# Side-chain substitutions in a minibinder against an archaeal polyprenyl synthetase

The target was an archaeal polyprenyl synthetase, possibly a single domain of it, and the starting design was an 87-residue minibinder. All structures and effects on binding described here were computed, and none has been tested by experiment.

Target sequence: MDEAELARTAAREAVADITPRGLRDVIDDLLSDASMVPGALTVLSADALTGPVDEDAVARRAAGVQLIYEGLRLTRHLVETEPWEHASPGADLPADLDVLAADVLVARGFRLLAHTEAASDAVAAVREFGRHETDRQHDRASDARTLETTVFELGVVAGATATGNDTPLDLRRYAIGLARSNSPPPLASADDLLPDTIEDVLQRVSTPRADDTAKPRSATDP

Starting design: MNKILVLFLLIQYILLAEALSKEERHEFKKELMDRYGDYVDDDLIEEIRDWLIDNGYLPEDDDDDDDEDNKIFLKQLKEFVEDYKNS

Here is the predicted structure of the unmutated complex.
């Protein structure tokens, strides 16, 4: 789908300056194999809303969301496989490169979102990832707040706010529901998981207005 | 305790700190210290920060895209990671 390939192209551009070659090869392989659902959600969300749109800014936001997902996904894999516990010193070079690649991916993704309305959600994604993975190691993890739920929500926030709109509650709920229906990973391709447009999700709630359905009286304050 | 997770979160705290408010930095650091304080202190955080600056991940200048600088970075990262694995 065109939205997925727009996001993949922007993500490759955002990491094109990374050297040495070994590190870039790890990142390029990850991006080539990526489902692109998070980045495609950003583009689809921007397309679903009305407002002034800078297409290059949307593409950069989509790249940021995707790079964060790929870095966190790689970290989750490394946390699960524990390559440092099973190898001699020096025999770990592929795993050491993977650790570095994961950090670089998240940092580059965050740099693309840092001056956007999605910056706080991007930081929250990293913090929630840390909490969730720690809980998993103590057999306390919940399926309610997986990596995919956090990043799919980040994706629609990045897209919606690129149009000058608040992020509709129905769009957040769609993202979370999509992530839950497709857990556990691996994610299928964006062509398999995403419709060509998501405008229909928004028909129940008009965007850029105050909404009482999310407990609007400072509902974050019980 | 998973050393890869802890190192990842420390590096992310340091790298993201430049874009966080004072309150957000404090909260993120507090979470790390509450969760991992037996393995992490302010001296380690500053060592990682200084290492990232010295290797161009926290830019002080915009001229460090040289291929030789990146080879030095990868070598130094491997040494830092090996030291941390054994801590």
């Amino acid at each position: 789908m065109d939205e997925a390939e727009l996001a993949r192209t922007a993500a490759r551009e955002a990491v094109a300056d990374i050297t040495p070659r070994g590190l870039r090869d790890v990142i390029d392989d990850l991006l080539s194999d990526a489902s692109m659902v998070p980045g495609a959600l950003t583009v689809l969300s921007a397309d679903a809303l009305t407002g002034p749109v800078d297409e290059d800014a949307v593409a950069r936001r989509a790249a940021g969301v995707q790079l964060i997902y790929e870095g966190l996904r790689l970290t989750r894999h490394l946390v699960e496989t524990e390559p440092w516990e099973h190898a001699s010193p020096g025999a770990d070079l592929p795993a050491d490169l993977d650790v570095l690649a994961a950090d670089v991916l998240v940092a580059r993704g965050f740099r693309l979102l840092a001056h956007t309305e999605a910056a706080s959600d991007a930081v929250a994604a990293v913090r929630e990832f840390g909490r969730h993975e720690t809980d998993r190691q103590h057999d306390r993890a919940s399926d309610a707040r997986t990596l995919e739920t956090t990043v799919f929500e980040l994706g629609v926030v990045a897209g919606a706010t690129a149009t000058g709109n608040d992020t509709p509650l129905d769009l957040r709920r769609y993202a979370i529901g999509l992530a839950r229906s497709n857990s556990p990973p691996p994610l299928a391709s964006a062509d398999d998981l995403l419709p060509d447009t998501i405008e229909d999700v928004l028909q129940r709630v008009s965007t850029p207005r105050a909404d009482d359905t999310a407990k609007p009286r400072s509902a974050t304050d019980p | 305790m998973n050393k890869i997770l802890v190192l990842f979160l420390l590096i992310q705290y340091i790298l993201l700190a430049e874009a966080l408010s004072k309150e957000e930095r404090h909260e993120f650091k507090k979470e790390l210290m509450d969760r991992y304080g037996d393995y992490v202190d302010d001296d380690l955080i500053e060592e990682i920060r200084d290492w990232l600056i010295d290797n161009g991940y926290l830019p002080e200048d915009d001229d460090d895209d040289d291929d030789e600088d990146n080879k030095i970075f990868l070598k130094q990262l491997k040494e830092f990671v090996e030291d941390y694995k054994n801590s």

The binder's first helix lay along a largely helical surface of the target. Near one end, binder Lys3, Ile4 and Leu7 gathered around target Trp84, a loop residue. In the middle, binder Phe8 rested against target Leu72, Thr75, Asp103, Val106 and Phe129, and farther along, binder Leu16 and Ala19 met target Phe110. The second helix faced target Arg127 and Arg131, while the fourth reached target Trp84 and Leu100.

Each trial was made from the running best and compared with it.

## Trial 1: Leucine 15 to histidine

Changing leucine 15 to histidine weakened the modelled interaction, so the starting design remained the running best. Leu15, in the first helix, had only grazed target Ala107. Histidine pressed against it more fully, but the binder shifted, and its Phe73 and Leu74 lost contact with target Leu100 and Leu97, respectively. The local gain may have cost packing elsewhere.

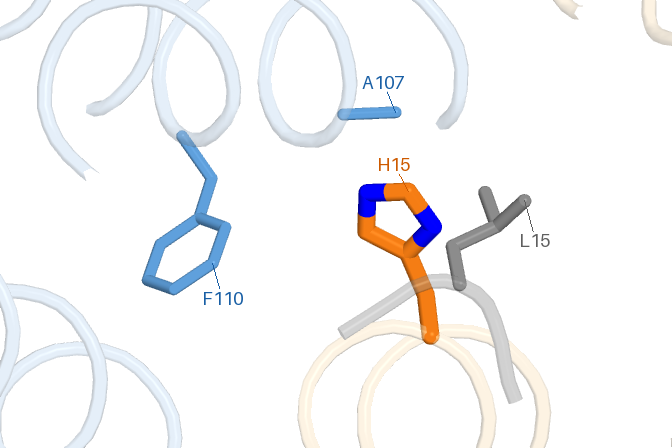
Leucine 15 to histidine near target Ala107 and Phe110, with the old side chain gray, the new one orange and target residues blue. Each close-up shows one of several predicted models, with close polar atoms joined by dashes; a bond that most other predictions lack is treated as absent in the text.

## Trial 2: Phenylalanine 8 to tyrosine and glutamate 82 to phenylalanine

Phenylalanine 8 to tyrosine, combined with glutamate 82 to phenylalanine, ranked far worse and was discarded. Phe8 had occupied a mostly nonpolar patch, while Glu82, in the fourth helix, had sat near the like charge of target Asp96. The variant could not be placed reliably on the target, so neither substitution could be blamed from its contacts.

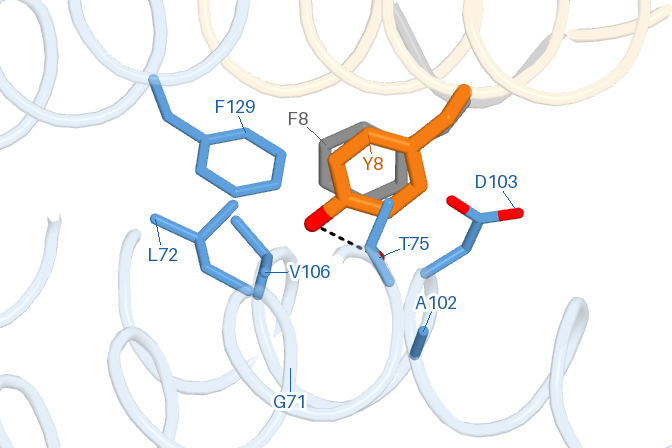
Phenylalanine 8 to tyrosine among target Leu72, Thr75, Asp103, Val106 and Phe129.

## Trial 3: Phenylalanine 28 to tryptophan and asparagine 55 to leucine

With phenylalanine 28 changed to tryptophan and asparagine 55 to leucine, the design was predicted to bind more tightly and became the running best. In the second helix, Phe28 had leaned on target Arg127; the larger indole ring also reached target Val123. Position 55, in the third helix, made no consistent contact before or after. Broader nonpolar coverage may have outweighed the loss of the salt bridge from binder Glu27 to target Arg127, although the substitutions were not tested separately.

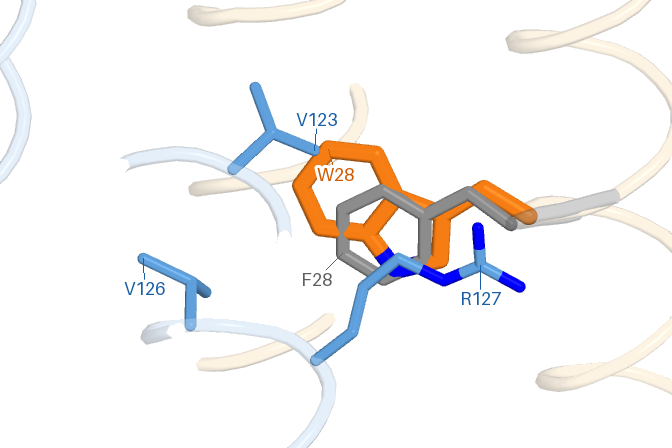
Phenylalanine 28 to tryptophan beside target Val123, Val126 and Arg127.

## Trial 4: Leucine 16 to isoleucine and tryptophan 28 to leucine

Leucine 16 to isoleucine and tryptophan 28 to leucine were together predicted to destabilize the complex greatly, and both were dropped. Ile16 kept the contact with target Phe110 and added Val123 and Val126. Binder Leu28, however, retained only target Arg127, giving up Val123. Losing the broad ring was a plausible cause, but isoleucine, which favors helices less than leucine does, may have contributed.

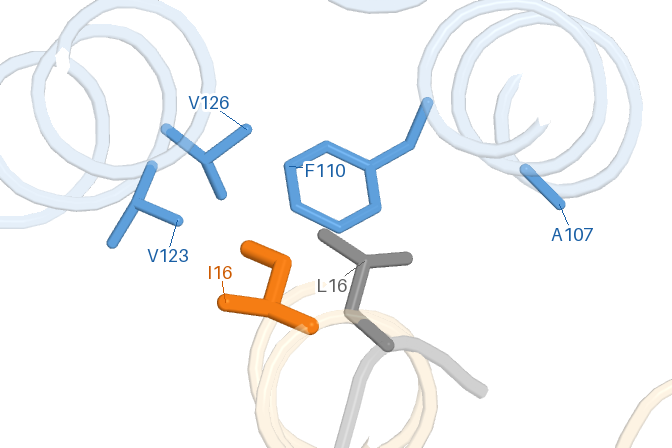
Leucine 16 to isoleucine near target Phe110, Val123 and Val126.

## Trial 5: Aspartate 54 to leucine

The modelled interaction grew stronger when aspartate 54 was changed to leucine, and this variant became the running best. Asp54, in the third helix, had made no lasting contact, and leucine only brushed target Leu100. Nearby, however, binder Trp51 now settled against target Trp84, Asp96 and Val99. The benefit was probably indirect: removing a charge may have let this helix approach a surface that was both hydrophobic and acidic.

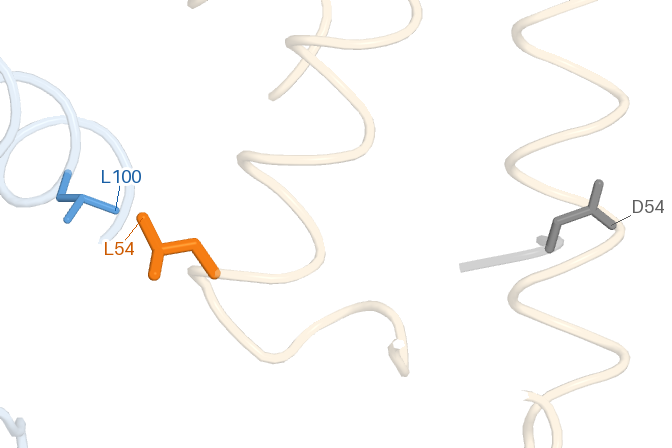
Aspartate 54 to leucine near target Leu100, with the old binder laid onto the new pose.

## Trial 6: Tryptophan 28 to methionine and tyrosine 57 to methionine

Changing both tryptophan 28 and tyrosine 57 to methionine gave a design that ranked much worse, and it was set aside. Trp28 had covered target Val123 and Arg127, whereas binder Tyr57, in a loop, had scarcely reached target Ala107. No dependable binding arrangement emerged. Suspicion fell more on the loss of Trp28, given its larger share of the interface.

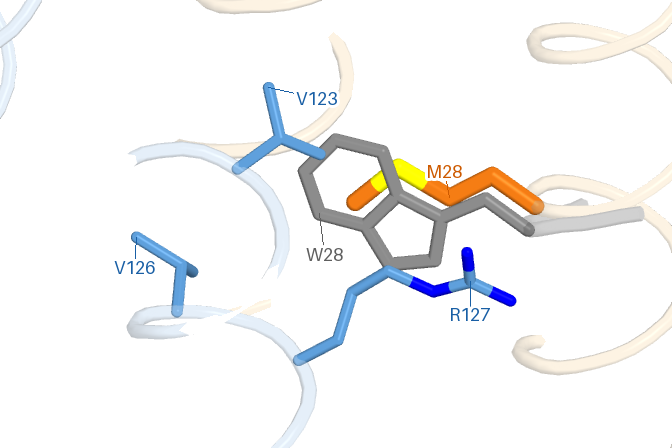
Tryptophan 28 to methionine beside target Val123, Val126 and Arg127.

## Trial 7: Leucine 9 to methionine and glutamine 12 to methionine

Leucine 9 to methionine, together with glutamine 12 to methionine, was predicted to stabilize the complex, and both were carried forward in a new running best. Leu9 had touched target Gly130; Met9 extended to Val126 as well. Binder Met12 kept glutamine's contacts with target Val106 and Val126 and also lay against Asp103. Gln12 had already lost its side-chain hydrogen bond to that aspartate in trial 5, so there was probably little polar bonding to sacrifice. Flexible, nonpolar methionines plausibly fitted the valines better, though the credit belonged to the pair.

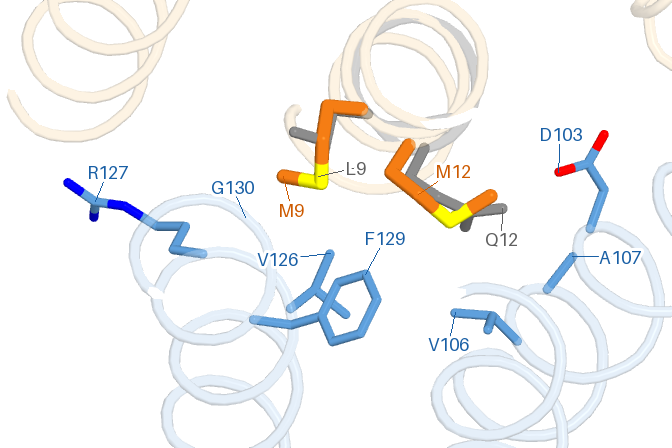
Leucine 9 and glutamine 12, each changed to methionine, near target Asp103, Val106, Val126 and Gly130.

## Trial 8: Leucine 20 to phenylalanine and leucine 54 to alanine

A variant with leucine 20 changed to phenylalanine and leucine 54 to alanine was predicted to bind far more weakly and was not kept. Phe20, in the loop after the first helix, added target Phe110 to the existing Val123 contact. Binder Ala54 no longer reached target Leu100, and binder Lys3 and Trp51 both parted from target Trp84. Either the bulkier ring or the shortened side chain could have unsettled that packing.

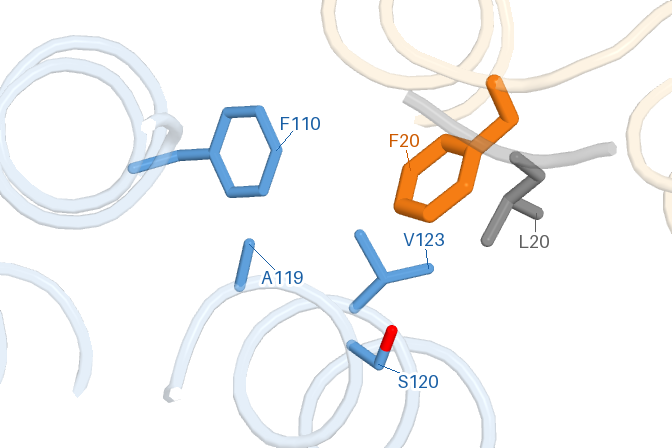
Leucine 20 to phenylalanine near target Phe110 and Val123.

## Trial 9: Methionine 9 to alanine and glutamate 47 to arginine

Methionine 9 to alanine with glutamate 47 to arginine ranked worse, leaving the running best unchanged. Alanine gave up methionine's contacts with target Val126 and Gly130. In the third helix, Arg47 reached target Trp84 and Pro89, where glutamate had made no regular contact, and the binder moved on the surface. The new contacts may not have repaid the gap left at position 9.

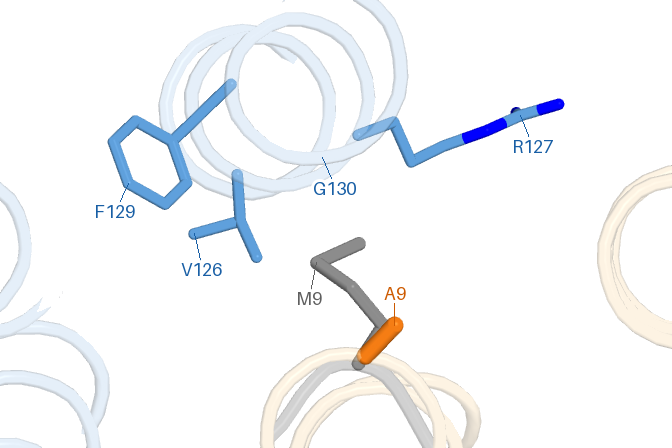
Methionine 9 to alanine near target Val126 and Gly130.

## Trial 10: Alanine 19 to glycine

Alanine 19 to glycine left the modelled interaction about as strong as before and was not adopted. Removing the methyl group at the end of the first helix removed its contact with target Phe110, which therefore seemed to contribute little.

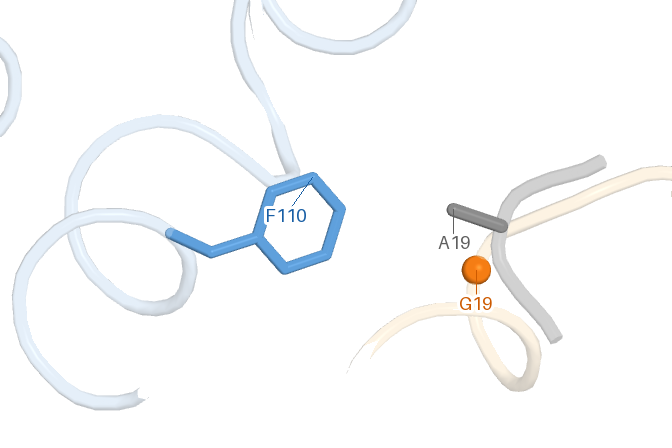
Alanine 19 to glycine beside target Phe110.

## Trial 11: Asparagine 2 to glutamine and leucine 16 to arginine

When asparagine 2 became glutamine and leucine 16 became arginine, the modelled interaction weakened sharply, and the pair was rejected. Asn2, just ahead of the first helix, had hydrogen-bonded to the backbone of target Val79 and, through its own backbone, to target Gln137. Glutamine lost both bonds, merely resting against target Val79 and Glu82. Binder Arg16 kept target Phe110 and Val123 but lost Val126. Placing a charge on this hydrophobic patch was probably costly, although the missing bonds could also have mattered.

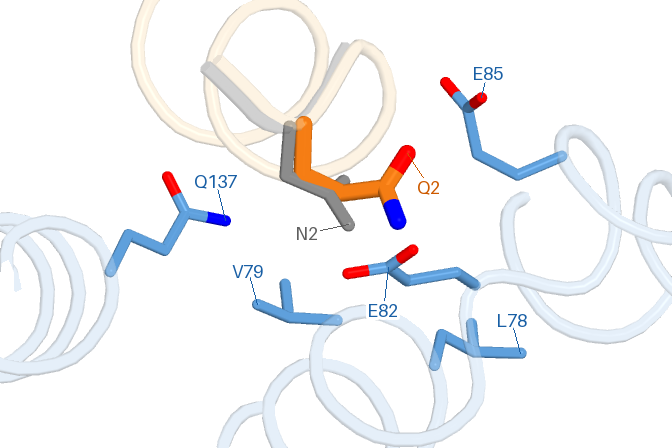
Asparagine 2 to glutamine near target Val79, Glu82 and Gln137.

## Trial 12: Arginine 35 to tyrosine

Arginine 35 to tyrosine ranked about level with the running best, which was retained. Both side chains lay against target Arg131 and Thr134 from the second helix. Tyrosine removed the close approach of like charges, and binder Glu31 regained a salt bridge with target Arg131. The contacts did not explain why this brought no predicted gain.

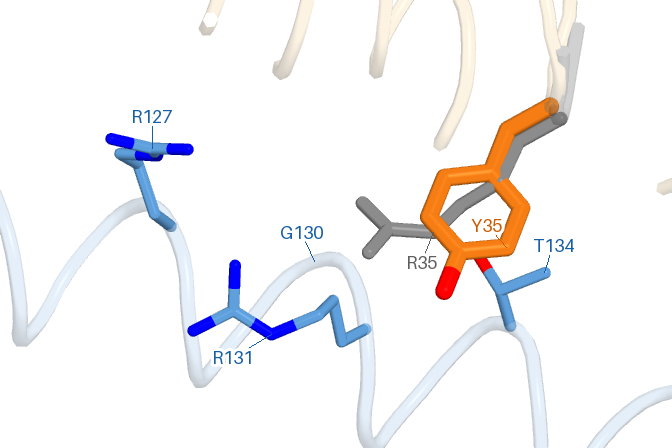
Arginine 35 to tyrosine beside target Arg131 and Thr134.

## Trial 13: Tryptophan 28 to isoleucine and arginine 35 to lysine

Tryptophan 28 to isoleucine, paired with arginine 35 to lysine, was predicted to bind much more weakly and went no further. Trp28 by now spanned target Val123, Val126 and Arg127, but isoleucine reached only the arginine. Binder Lys35 kept target Thr134 and left Arg131. Since replacing Arg35 had been tolerated in trial 12, the smaller side chain at 28 was the likelier cause.

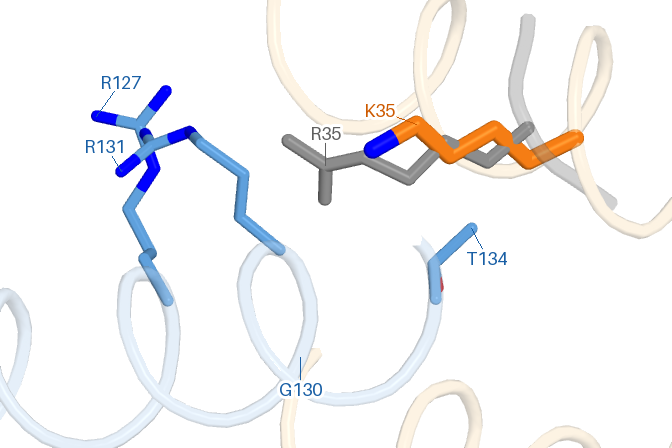
Arginine 35 to lysine near target Arg131 and Thr134.

## Trial 14: Methionine 1 to tyrosine and phenylalanine 8 to glutamine

Methionine 1 to tyrosine and phenylalanine 8 to glutamine made little difference to the predicted binding, so the running best stood. Tyr1 lost methionine's glancing contacts with target Thr134, Gln137 and His138. Binder Gln8 left target Leu72, Val106 and Phe129, but stayed against Thr75 and formed a hydrogen bond with Asp103. That bond, and a new contact between binder Met9 and target Phe129, may have compensated for the ring.

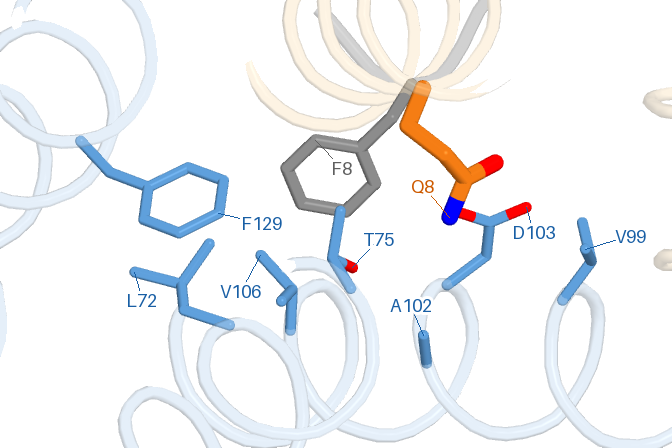
Phenylalanine 8 to glutamine near target Thr75, Asp103 and Phe129.

## Trial 15: Phenylalanine 8 to methionine and tryptophan 28 to aspartate

The combination of phenylalanine 8 to methionine and tryptophan 28 to aspartate ranked far below the running best and was discarded. Met8 lay against target Thr75, Ala102 and Asp103, away from Leu72, Val106 and Phe129. Binder Asp28 formed a salt bridge with target Arg127 but left Val123 and Val126. Charge pairing was probably a poor exchange for nonpolar coverage, though Met8 may have shared the blame.

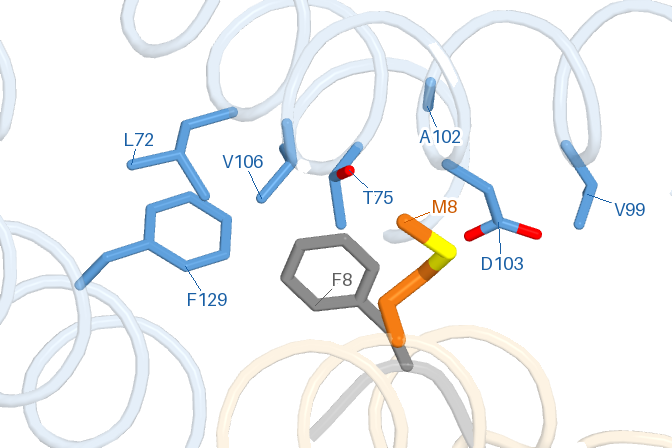
Phenylalanine 8 to methionine near target Thr75, Ala102 and Asp103.

## Trial 16: Methionine 1 to threonine and leucine 16 to arginine

Methionine 1 to threonine with leucine 16 to arginine ranked far worse, and neither was kept. The modelling could not settle on a position for this binder. Met1 had been peripheral, whereas Leu16 had nestled against target Phe110, Val123 and Val126. Together with trial 11, this suggested that arginine suited that patch poorly.

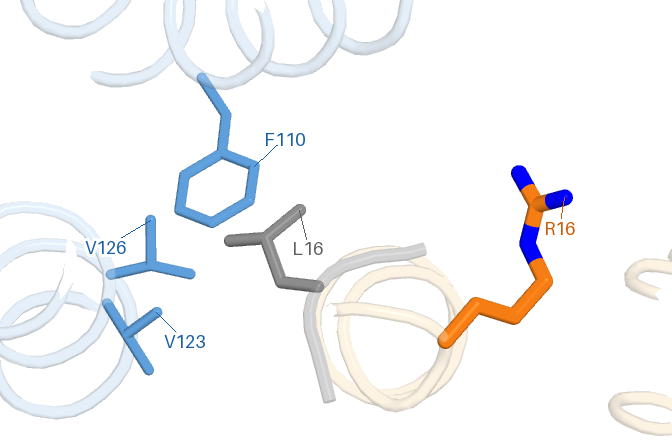
Leucine 16 to arginine near target Phe110, Val123 and Val126, with the variant laid onto the earlier design's pose.

## Trial 17: Asparagine 2 to serine and tryptophan 51 to threonine

After asparagine 2 was changed to serine and tryptophan 51 to threonine, the modelled interaction was essentially unchanged, and the running best was retained. Ser2 still touched target Val79 and kept the backbone hydrogen bond to target Gln137, but lost the bond to Val79. Binder Thr51 only skimmed target Leu100 and Asp103, where tryptophan had covered Trp84, Val99 and Leu100. The contacts did not reveal why these losses were tolerated.

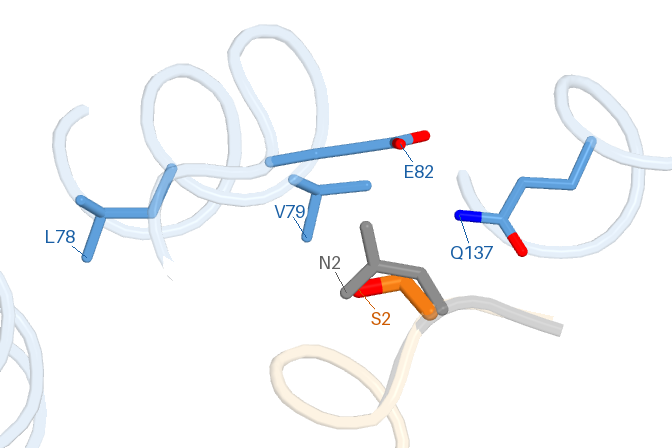
Asparagine 2 to serine near target Val79 and Gln137.

## The overall best design

The design from trial 7 was the overall best. It ranked far better than the start, with a confidently predicted interface, and carried Met9, Met12, Trp28, Leu54 and Leu55.

Final design: MNKILVLFMLIMYILLAEALSKEERHEWKKELMDRYGDYVDDDLIEEIRDWLILLGYLPEDDDDDDDEDNKIFLKQLKEFVEDYKNS

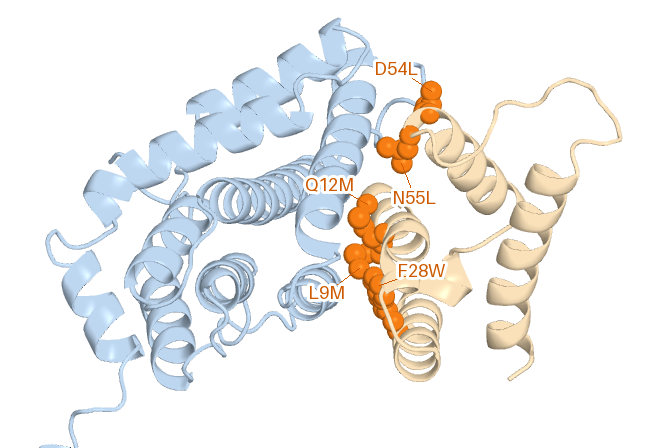
The whole final complex, with the target pale blue, the binder pale orange and side chains that differ from the start as orange spheres.

## What this target wants from a binder

The predictions favored continuous nonpolar coverage of target Val106, Phe110, Val123 and Val126, supplied by methionines at binder positions 9 and 12, leucine at 16 and tryptophan at 28. Every variant that replaced Trp28 or Leu16 ranked far worse, although each carried another substitution. Smaller side chains at 28 and a charge at either position were the choices to avoid.

Near target Leu100, the predictions preferred leucine to aspartate at binder position 54, the only gain traced to a single substitution. Leu55 eventually rested against target Leu100, Asp103 and Val104. Binder Lys3, Ile4 and Leu7 held target Trp84, and Glu27 and Glu31 paired with target Arg127, though none of these binder positions was varied.

Position 8 appeared to accept either phenylalanine or a hydrogen-bonding glutamine, and positions 1, 2, 19, 35 and 51 each tolerated at least one replacement. An added contact or salt bridge was not enough to improve predicted binding; the favored designs extended the hydrophobic surface while preserving the packing around target Val123 and Val126.